Student: The target is ribosome-binding factor A: MRSTVQDIKRRQKESLLYREISKLFLEVALDNPGFQSLFINKVVLSPDKGLCTVYFYSPKGIDFFKTQLEALKLFKPSLRKALSQTINSRRVPQIVFAFDSQLEKQEHIEQLLDQIKQEND

The starting nanobody, numbered sequentially like the target, is: EVQLVESGGGLVQPGGSLRLSCAASGYTSDINIMGWYRQAPGKGREFVAAINLVGGTNYADSVKGRFTISRDNSKNTVYLQMNSLRAEDTAVYYCAAKDYYGSYWDYWGQGTQVTVSS

This is the structural model for those sequences.
Amino acid sequence: MRSTVQDIKRRQKESLLYREISKLFLEVALDNPGFQSLFINKVVLSPDKGLCTVYFYSPKGIDFFKTQLEALKLFKPSLRKALSQTINSRRVPQIVFAFDSQLEKQEHIEQLLDQIKQEND
Amino acid sequence: EVQLVESGGGLVQPGGSLRLSCAASGYTSDINIMGWYRQAPGKGREFVAAINLVGGTNYADSVKGRFTISRDNSKNTVYLQMNSLRAEDTAVYYCAAKDYYGSYWDYWGQGTQVTVSS
Repeated sequence: MRSTVQDIKRRQKESLLYREISKLFLEVALDNPGFQSLFINKVVLSPDKGLCTVYFYSPKGIDFFKTQLEALKLFKPSLRKALSQTINSRRVPQIVFAFDSQLEKQEHIEQLLDQIKQEND
Repeated sequence: EVQLVESGGGLVQPGGSLRLSCAASGYTSDINIMGWYRQAPGKGREFVAAINLVGGTNYADSVKGRFTISRDNSKNTVYLQMNSLRAEDTAVYYCAAKDYYGSYWDYWGQGTQVTVSS
């Protein structure tokens, strides 16, 4: 399957956003201990490039992520300001924070499978 | 596609130190997270530490302050410095890597044994 030119440009912008958002998040995490138990797993840009979803993961799970959500929302304005200085300010997307549930589900299933293997040994 | 090779395991006394290495080879350009898991006999696989492309780190509570994960950007290699080792750290340690476009931990090494015993 071949990517279109628009898909390639969107992926390139996602890569840029991932790197810049992750750098800014690392800086903010210095003053926010709860953020040090989160890291950004991926960034997904909508087809029209107007919405950027930032997916977090934590080994502490989704309930921990929810406890950090109000603090993450306070990060959003300074993130958008910093991004406008790095990318064209007229093109800064709306930012949404989400938890990557698929990574958590895979880890849980693997733990159950490992436990079953050891019980049968 | 991507192979992960761990090294640095061994036998060490309680309170000692060990450094694990994991080198990634093959098509590594899309790897965005690397990390370590461990599995002790009779237990499930347990998260230890992870590091992303920009140096952000995450640790299991049981190893915070004792273990440090780091990454050599030029060699696609991740390291785990393990200090103040305890008997409960005895396990097979697995390197894992995640492709940015992949689902989850897409690649796993074969593991290296760490044994903490007097």

Tutor: All structures and binding changes here are a computational model's predictions, not measurements.

Student: What happens when the binder's isoleucine 33, in CDR1, goes to histidine?

Tutor: The modelled interface deteriorates. Histidine replaces a branched hydrocarbon with a polar ring, but neither version has a reliable placement on the target, so contacts cannot explain the difference. The starting sequence remains the parent, the best design so far and the one that receives further edits.

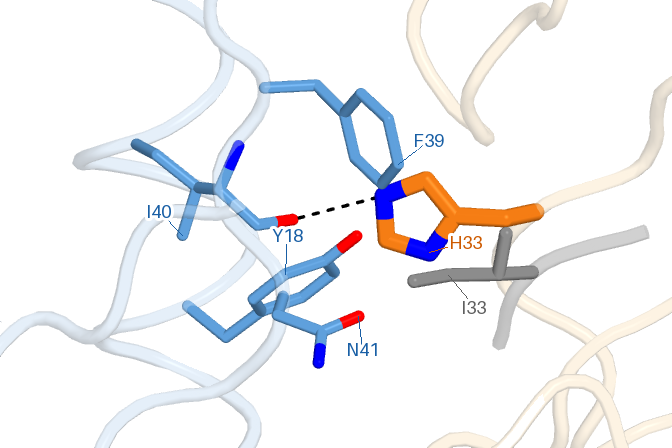
Isoleucine 33 to histidine, with the old side chain gray, the new one orange, and target Tyr18, Phe39, Ile40 and Asn41 blue. Each close-up shows one of several predicted models, with close polar atoms joined by dashes; a bond that most other predictions lack is treated as absent in the text.

Student: What about valine 54 to phenylalanine with asparagine 58 to aspartate, both in CDR2?

Tutor: The pair is predicted to destabilize the complex and is dropped. One edit adds aromatic bulk and the other a negative charge. With the binder's position still uncertain, neither can be singled out.

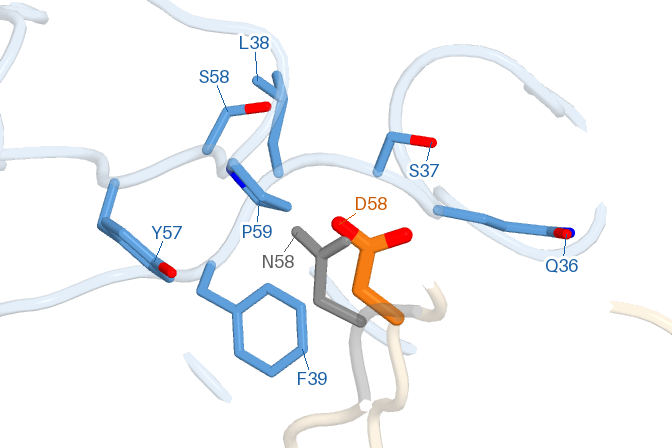
Asparagine 58 to aspartate, with target residues including Gln36, Ser37, Phe39 and Pro59.

Student: And tyrosine 104 to phenylalanine, in CDR3?

Tutor: The modelled interface is essentially unchanged, so the parent stays. Phenylalanine keeps the ring without its hydroxyl and only grazes target Leu103 and Gln106. The parent offers no dependable tyrosine contacts for comparison.

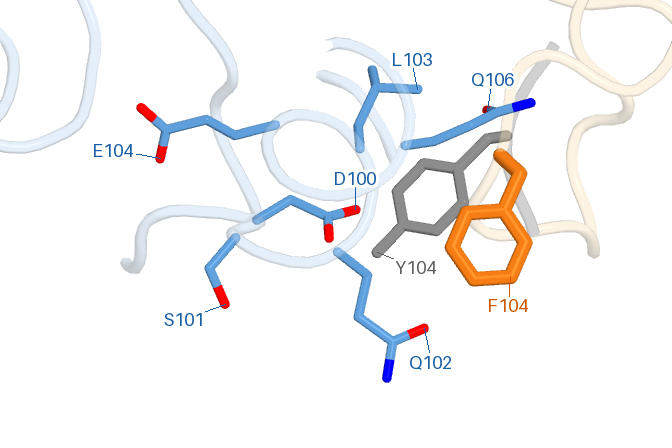
Tyrosine 104 to phenylalanine, with target residues including Gln102, Leu103 and Gln106.

Student: How does glycine 102 to arginine fare in the same loop?

Tutor: It is predicted to stabilize the complex, and this design becomes the parent. The binder now has a credible placement, although its Arg102 merely brushes target Asn41 and Lys42. So little contact hardly explains the gain. Replacing a flexible glycine may help CDR3 hold a useful shape, but that is an inference.

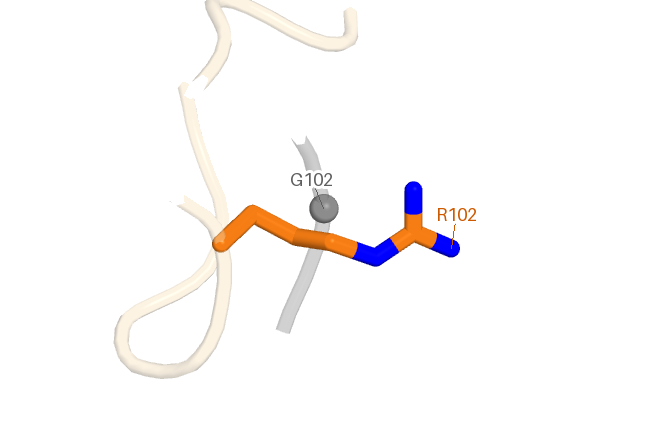
Glycine 102 to arginine, with no target residue near enough to be drawn.

Student: Suppose asparagine 32 goes to methionine in CDR1, and serine 103 to isoleucine in CDR3.

Tutor: The modelled interface deteriorates sharply, and neither edit is kept. In the parent, Asn32 rests against target Tyr18 and hydrogen bonds to it and to the target's Asn41 backbone. Binder Ser103 hydrogen bonds to target Lys42, Asp100 and Gln102, and through its backbone to Asn41. The new design cannot be placed reliably. Hydrophobic side chains probably cannot sustain this polar network, though each edit's share is unknown.

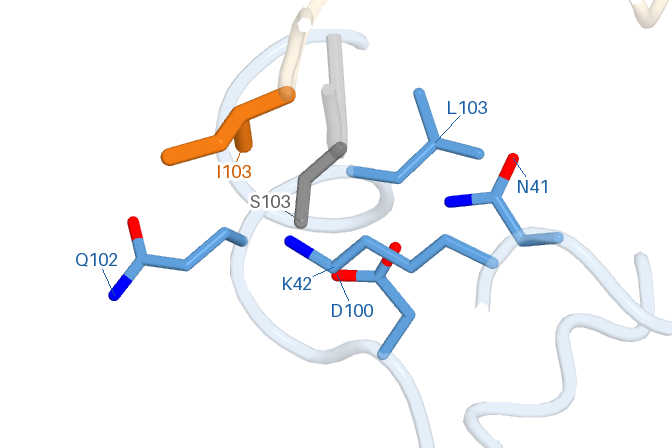
Serine 103 to isoleucine, with target Asn41, Lys42, Asp100, Gln102 and Leu103.

Student: What does valine 54 to phenylalanine do alongside tyrosine 104 to asparagine?

Tutor: Predicted stability stays about level, so the parent stands. Binder Phe54 keeps valine's contacts with target Ser22 and Lys23 and adds Arg19, while binder Leu53 loses its contacts with target Tyr18 and Arg19. The shorter Asn104 still meets target Gln106 but no longer Gln102. Gains and losses may simply cancel.

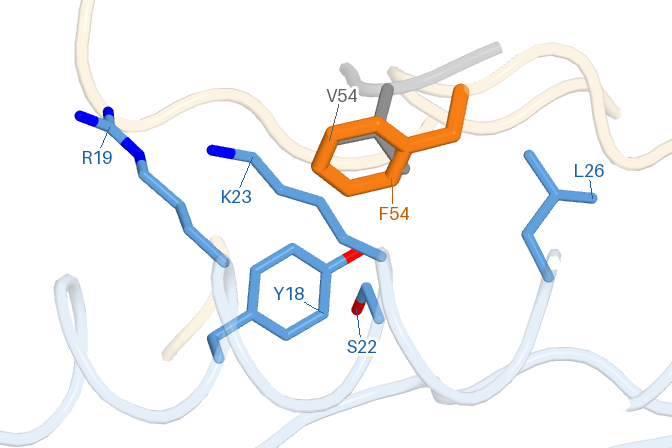
Valine 54 to phenylalanine, with target Tyr18, Arg19, Ser22, Lys23 and Leu26.

Student: What about glycine 56 to leucine, in CDR2?

Tutor: The modelled interface improves greatly, making this the new parent. Glycine scarcely reaches target Leu26, whereas leucine nestles against both Phe25 and Leu26. Covering that hydrophobic patch on the helix is the likely benefit. Nearby, binder Asn52 gains hydrogen bonds to target Tyr18 and Ser22, and binder Val54 meets target Arg19, although binder Asn58 loses its hydrogen bond to the target's Ser37 backbone.

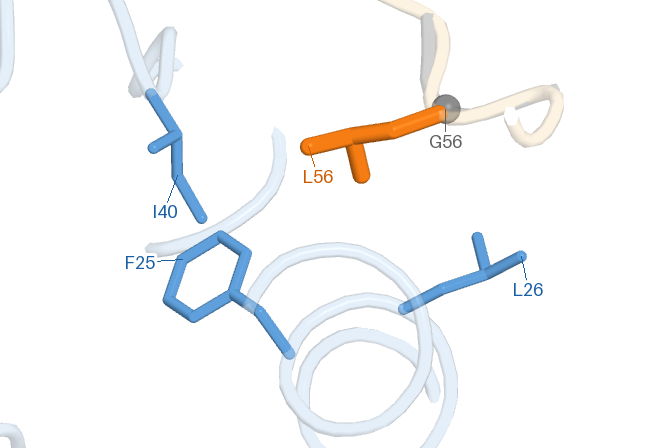
Glycine 56 to leucine, with target Phe25, Leu26 and Ile40.

Student: With Arg102 and Leu56 in the binder, how does tyrosine 104 to asparagine do alone?

Tutor: It is predicted to destabilize the complex, so tyrosine stays. In this parent, Tyr104 lies against target Gln102 and Gln106 and hydrogen bonds to Gln102. Asparagine retains only the Gln106 contact, and binder Trp105 also loses its packing with target Phe39. A small amide seems unable to span what the ring and hydroxyl cover.

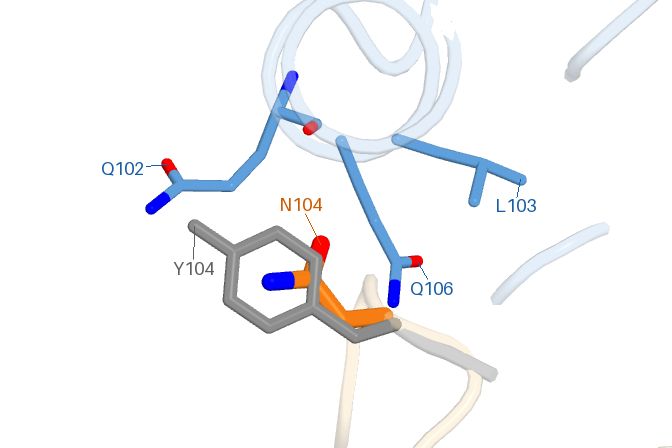
Tyrosine 104 to asparagine, with target Gln102, Leu103 and Gln106.

Student: And asparagine 52 to phenylalanine, in CDR2?

Tutor: A large deterioration of the modelled interface rules it out. Asparagine hydrogen bonds to target Tyr18 and Ser22, both of which carry hydroxyls. With phenylalanine, the binder has no trustworthy placement. The ring cannot make those bonds and may also crowd the site.

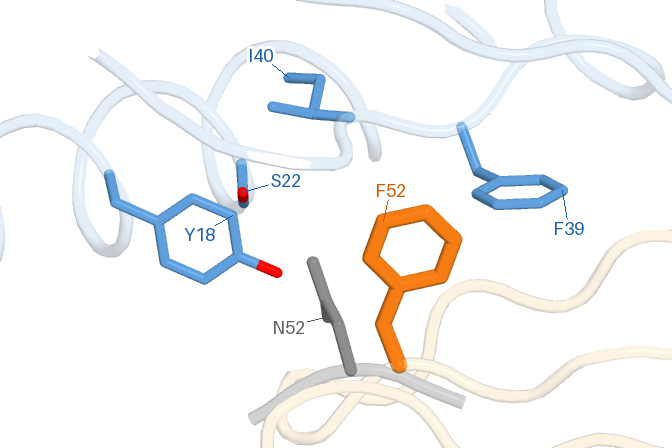
Asparagine 52 to phenylalanine, with target Tyr18, Ser22, Phe39 and Ile40.

Student: What follows from lysine 98 to glutamate, in CDR3?

Tutor: The edit is predicted to destabilize the complex severely and is discarded. Lysine lies against target Asn41 and hydrogen bonds to its backbone, presumably at the carbonyl oxygen. Glutamate reverses the charge and cannot donate such a bond, which may be why the binder's position becomes uncertain.

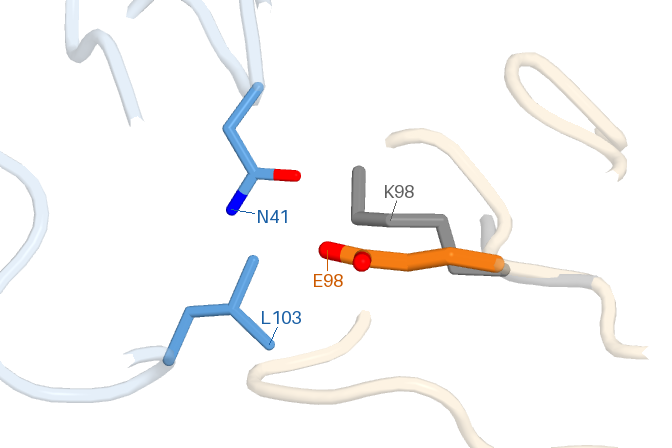
Lysine 98 to glutamate, laid onto the parent's pose, with target Asn41 and Leu103.

Student: How about tyrosine 104 to arginine?

Tutor: The modelled interface deteriorates, and the parent is retained. Arginine touches target Gln106 but loses both the packing and the hydrogen bond with Gln102. Binder Val54 also slips from target Arg19. Length and hydrogen bond donors are apparently no substitute for tyrosine's shape.

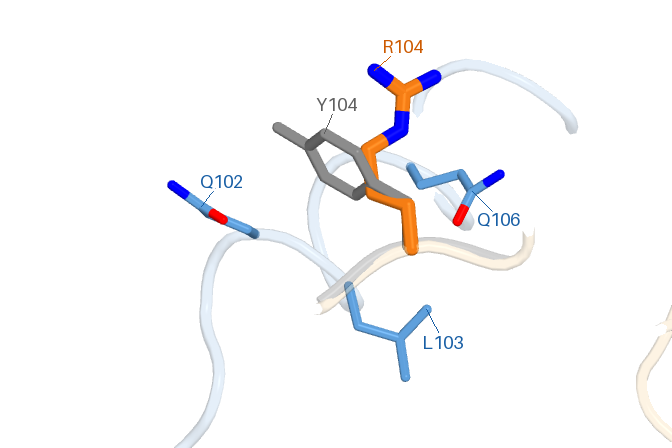
Tyrosine 104 to arginine, with target Gln102, Leu103 and Gln106.

Student: Next door in CDR3, what does tryptophan 105 to histidine do?

Tutor: Strong destabilization is predicted, so tryptophan stays. It packs against target Phe39, hydrogen bonds to Glu107, and uses its backbone to bond with Gln106. The histidine design has no dependable placement. Its smaller ring may be unable to reach the hydrophobic and polar partners at once.

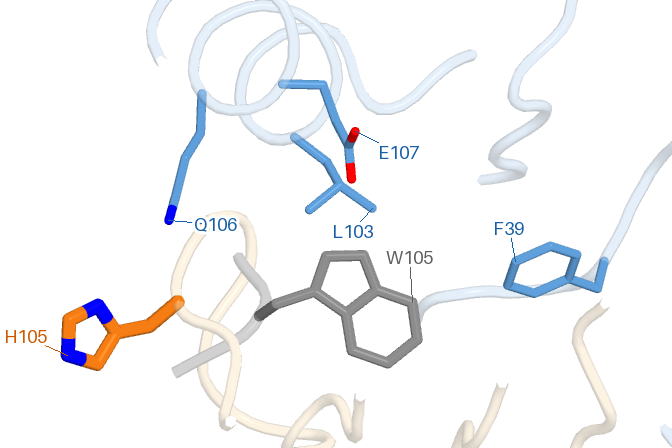
Tryptophan 105 to histidine, with target Phe39, Leu103, Gln106 and Glu107.

Student: What about isoleucine 33 to valine?

Tutor: The modelled interface deteriorates markedly, and the edit is dropped. Isoleucine presses against target Phe39, while valine, just one carbon smaller, only skims Tyr18, Phe39, Ile40 and Asn41. Binder Trp105 loses target Phe39 too, and new hydrogen bonds from binder Asn58 and Lys64 to target Ser37 do not compensate. This suggests that a close fit around Phe39 matters.

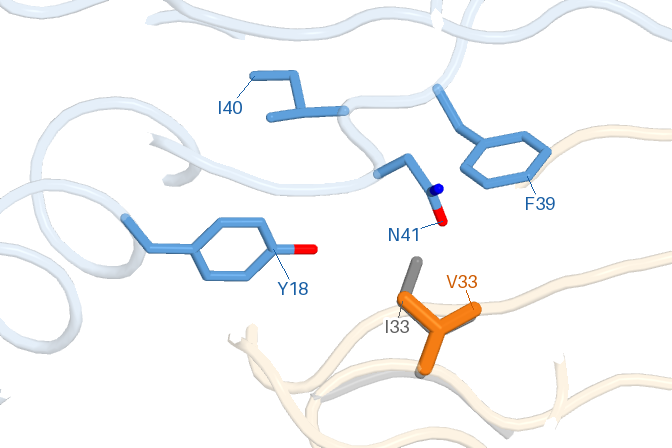
Isoleucine 33 to valine, with target Tyr18, Phe39, Ile40 and Asn41.

Student: Suppose CDR3 takes both tyrosine 101 to asparagine and tyrosine 104 to arginine.

Tutor: Together they are predicted to destabilize the complex greatly, leaving the parent in place. Binder Tyr101 leans on target Arg11, but asparagine makes only glancing contact with Arg11, Glu14 and Lys42. Binder Arg104 gives up target Gln102 and Gln106 and just brushes Leu103. Arginine alone costs less, so the edit at 101 seems to add harm in this combination.

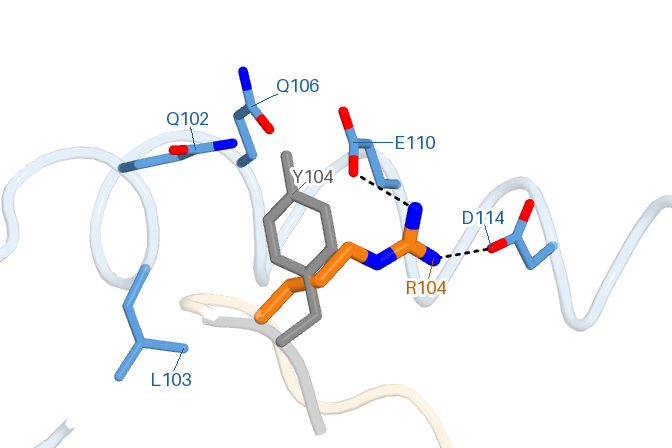
Tyrosine 104 to arginine, with target Gln102, Leu103, Gln106, Glu110 and Asp114.

Student: And asparagine 52 to leucine with tyrosine 104 to histidine?

Tutor: The modelled interface deteriorates steeply, and neither edit carries forward. No reliable placement emerges. Leucine is close to asparagine in size but cannot hydrogen bond to target Tyr18 and Ser22, and histidine may fall short of target Gln102. Either edit or both could be responsible.

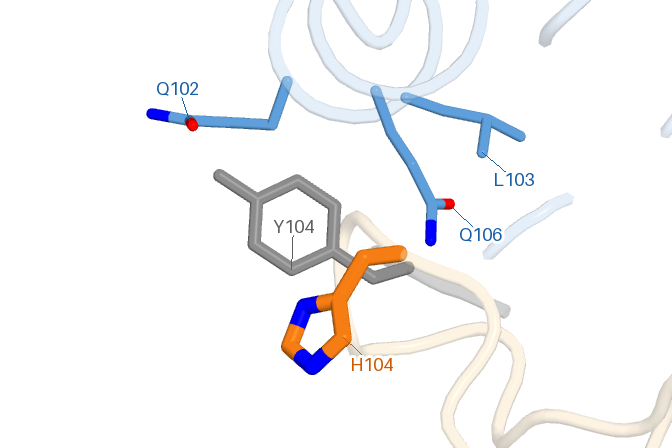
Tyrosine 104 to histidine, laid onto the parent's pose, with target Gln102, Leu103 and Gln106.

Student: How does lysine 98 to alanine fare?

Tutor: It is predicted to destabilize the complex heavily, so lysine remains. Alanine removes the side chain that reaches the target's Asn41 backbone, and the placement becomes doubtful. Since a neutral replacement fails as well as an acidic one, losing lysine's own contact looks like the common cause.

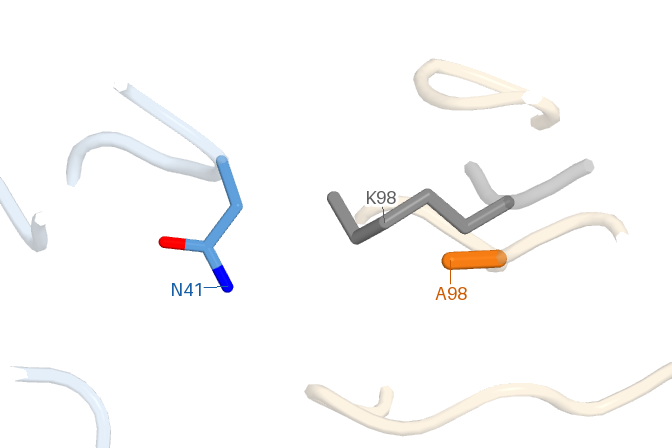
Lysine 98 to alanine, with target Asn41.

Student: What about tyrosine 104 to proline?

Tutor: The modelled interface deteriorates badly, and the parent stands. The binder can no longer be positioned with confidence. Proline removes the aromatic ring that meets target Gln102 and Gln106. It also restricts the backbone, which might disturb the bonds made by binder Ser103 and Trp105 on either side.

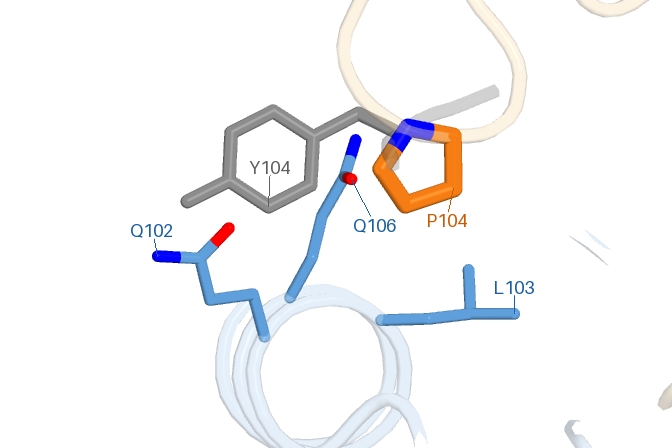
Tyrosine 104 to proline, with target Gln102, Leu103 and Gln106.

Student: What happens with alanine 50 to proline, in CDR2, plus tyrosine 101 to asparagine?

Tutor: The pair is predicted to stabilize the complex, and both edits enter the parent. Proline contacts target Phe39, as alanine does, while Asn101 trades packing against target Arg11 for faint contact with Glu14, Lys42 and Val43. Binder Ile33 and Asn52 gain packing against target Tyr18, and framework Phe47 against target Tyr57. However, binder Asn32 loses its hydrogen bonds to target Tyr18 and Asn41, and binder Leu53 leaves Tyr18. The interface may be settling into a better fit, but neither edit is tested alone, so neither earns the credit.

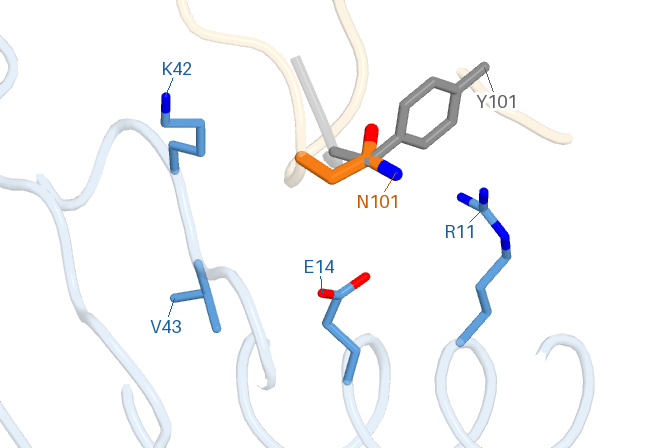
Tyrosine 101 to asparagine, with target Arg11, Glu14, Lys42 and Val43.

Student: And asparagine 52 to serine with tyrosine 104 to glutamine?

Tutor: The modelled interface deteriorates sharply, so both are dropped. Serine still touches target Tyr18 but lacks asparagine's hydrogen bonds to Tyr18 and Ser22 and its contact with Phe39. Glutamine keeps target Gln106 and loses Gln102. Polarity without the matching reach and shape seems insufficient, though the two effects cannot be separated.

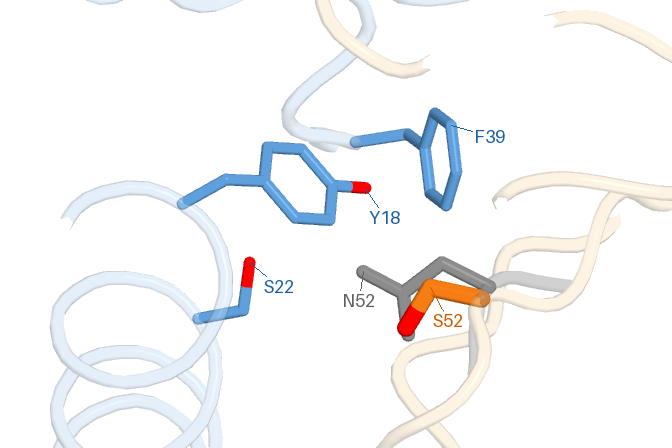
Asparagine 52 to serine, with target Tyr18, Ser22 and Phe39.

Student: Which design is best overall?

Tutor: The one combining alanine 50 to proline, glycine 56 to leucine, tyrosine 101 to asparagine and glycine 102 to arginine. Its modelled interface improves greatly on the start and is predicted with confidence. Its sequence is: EVQLVESGGGLVQPGGSLRLSCAASGYTSDINIMGWYRQAPGKGREFVAPINLVGLTNYADSVKGRFTISRDNSKNTVYLQMNSLRAEDTAVYYCAAKDYNRSYWDYWGQGTQVTVSS

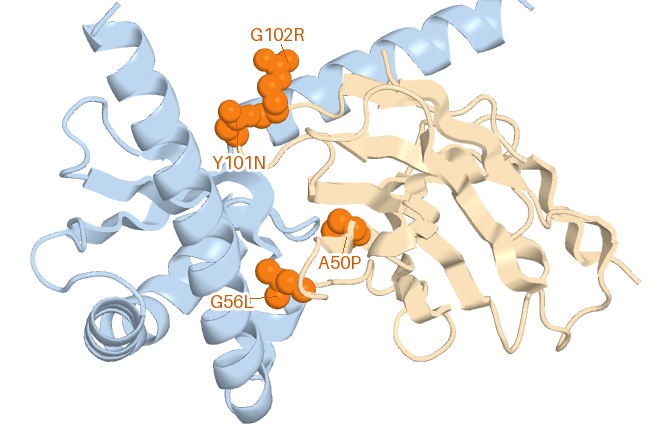
The whole final complex, with the target pale blue, the binder pale orange, and side chains that differ from the start as orange spheres.

Student: So what does this target want from a binder?

Tutor: The predictions favor close hydrophobic packing beside precisely placed hydrogen bonds. Binder Leu56, the clearest single gain, covers target Phe25 and Leu26 and joins binder Ile33 and Pro50 around target Phe39. For polar contacts, they favor asparagine at 52 for target Tyr18 and Ser22, lysine at 98 for the target's Asn41 backbone, and probably a small hydroxyl side chain at 103.

They also favor tyrosine at 104 against target Gln102 and Gln106, arginine over glycine at 102, and tryptophan over histidine at 105, although those last two positions are not among the final design's main contacts. Binder Tyr100 against target Glu14 and Tyr18, and the salt bridge from framework Asp61 to target Lys60, look useful but are untested by edits.

The predictions argue against shortening binder Ile33, removing Lys98, placing hydrophobic side chains at the hydrogen bonding positions, or exchanging the ring at 104 for proline or a flexible polar side chain.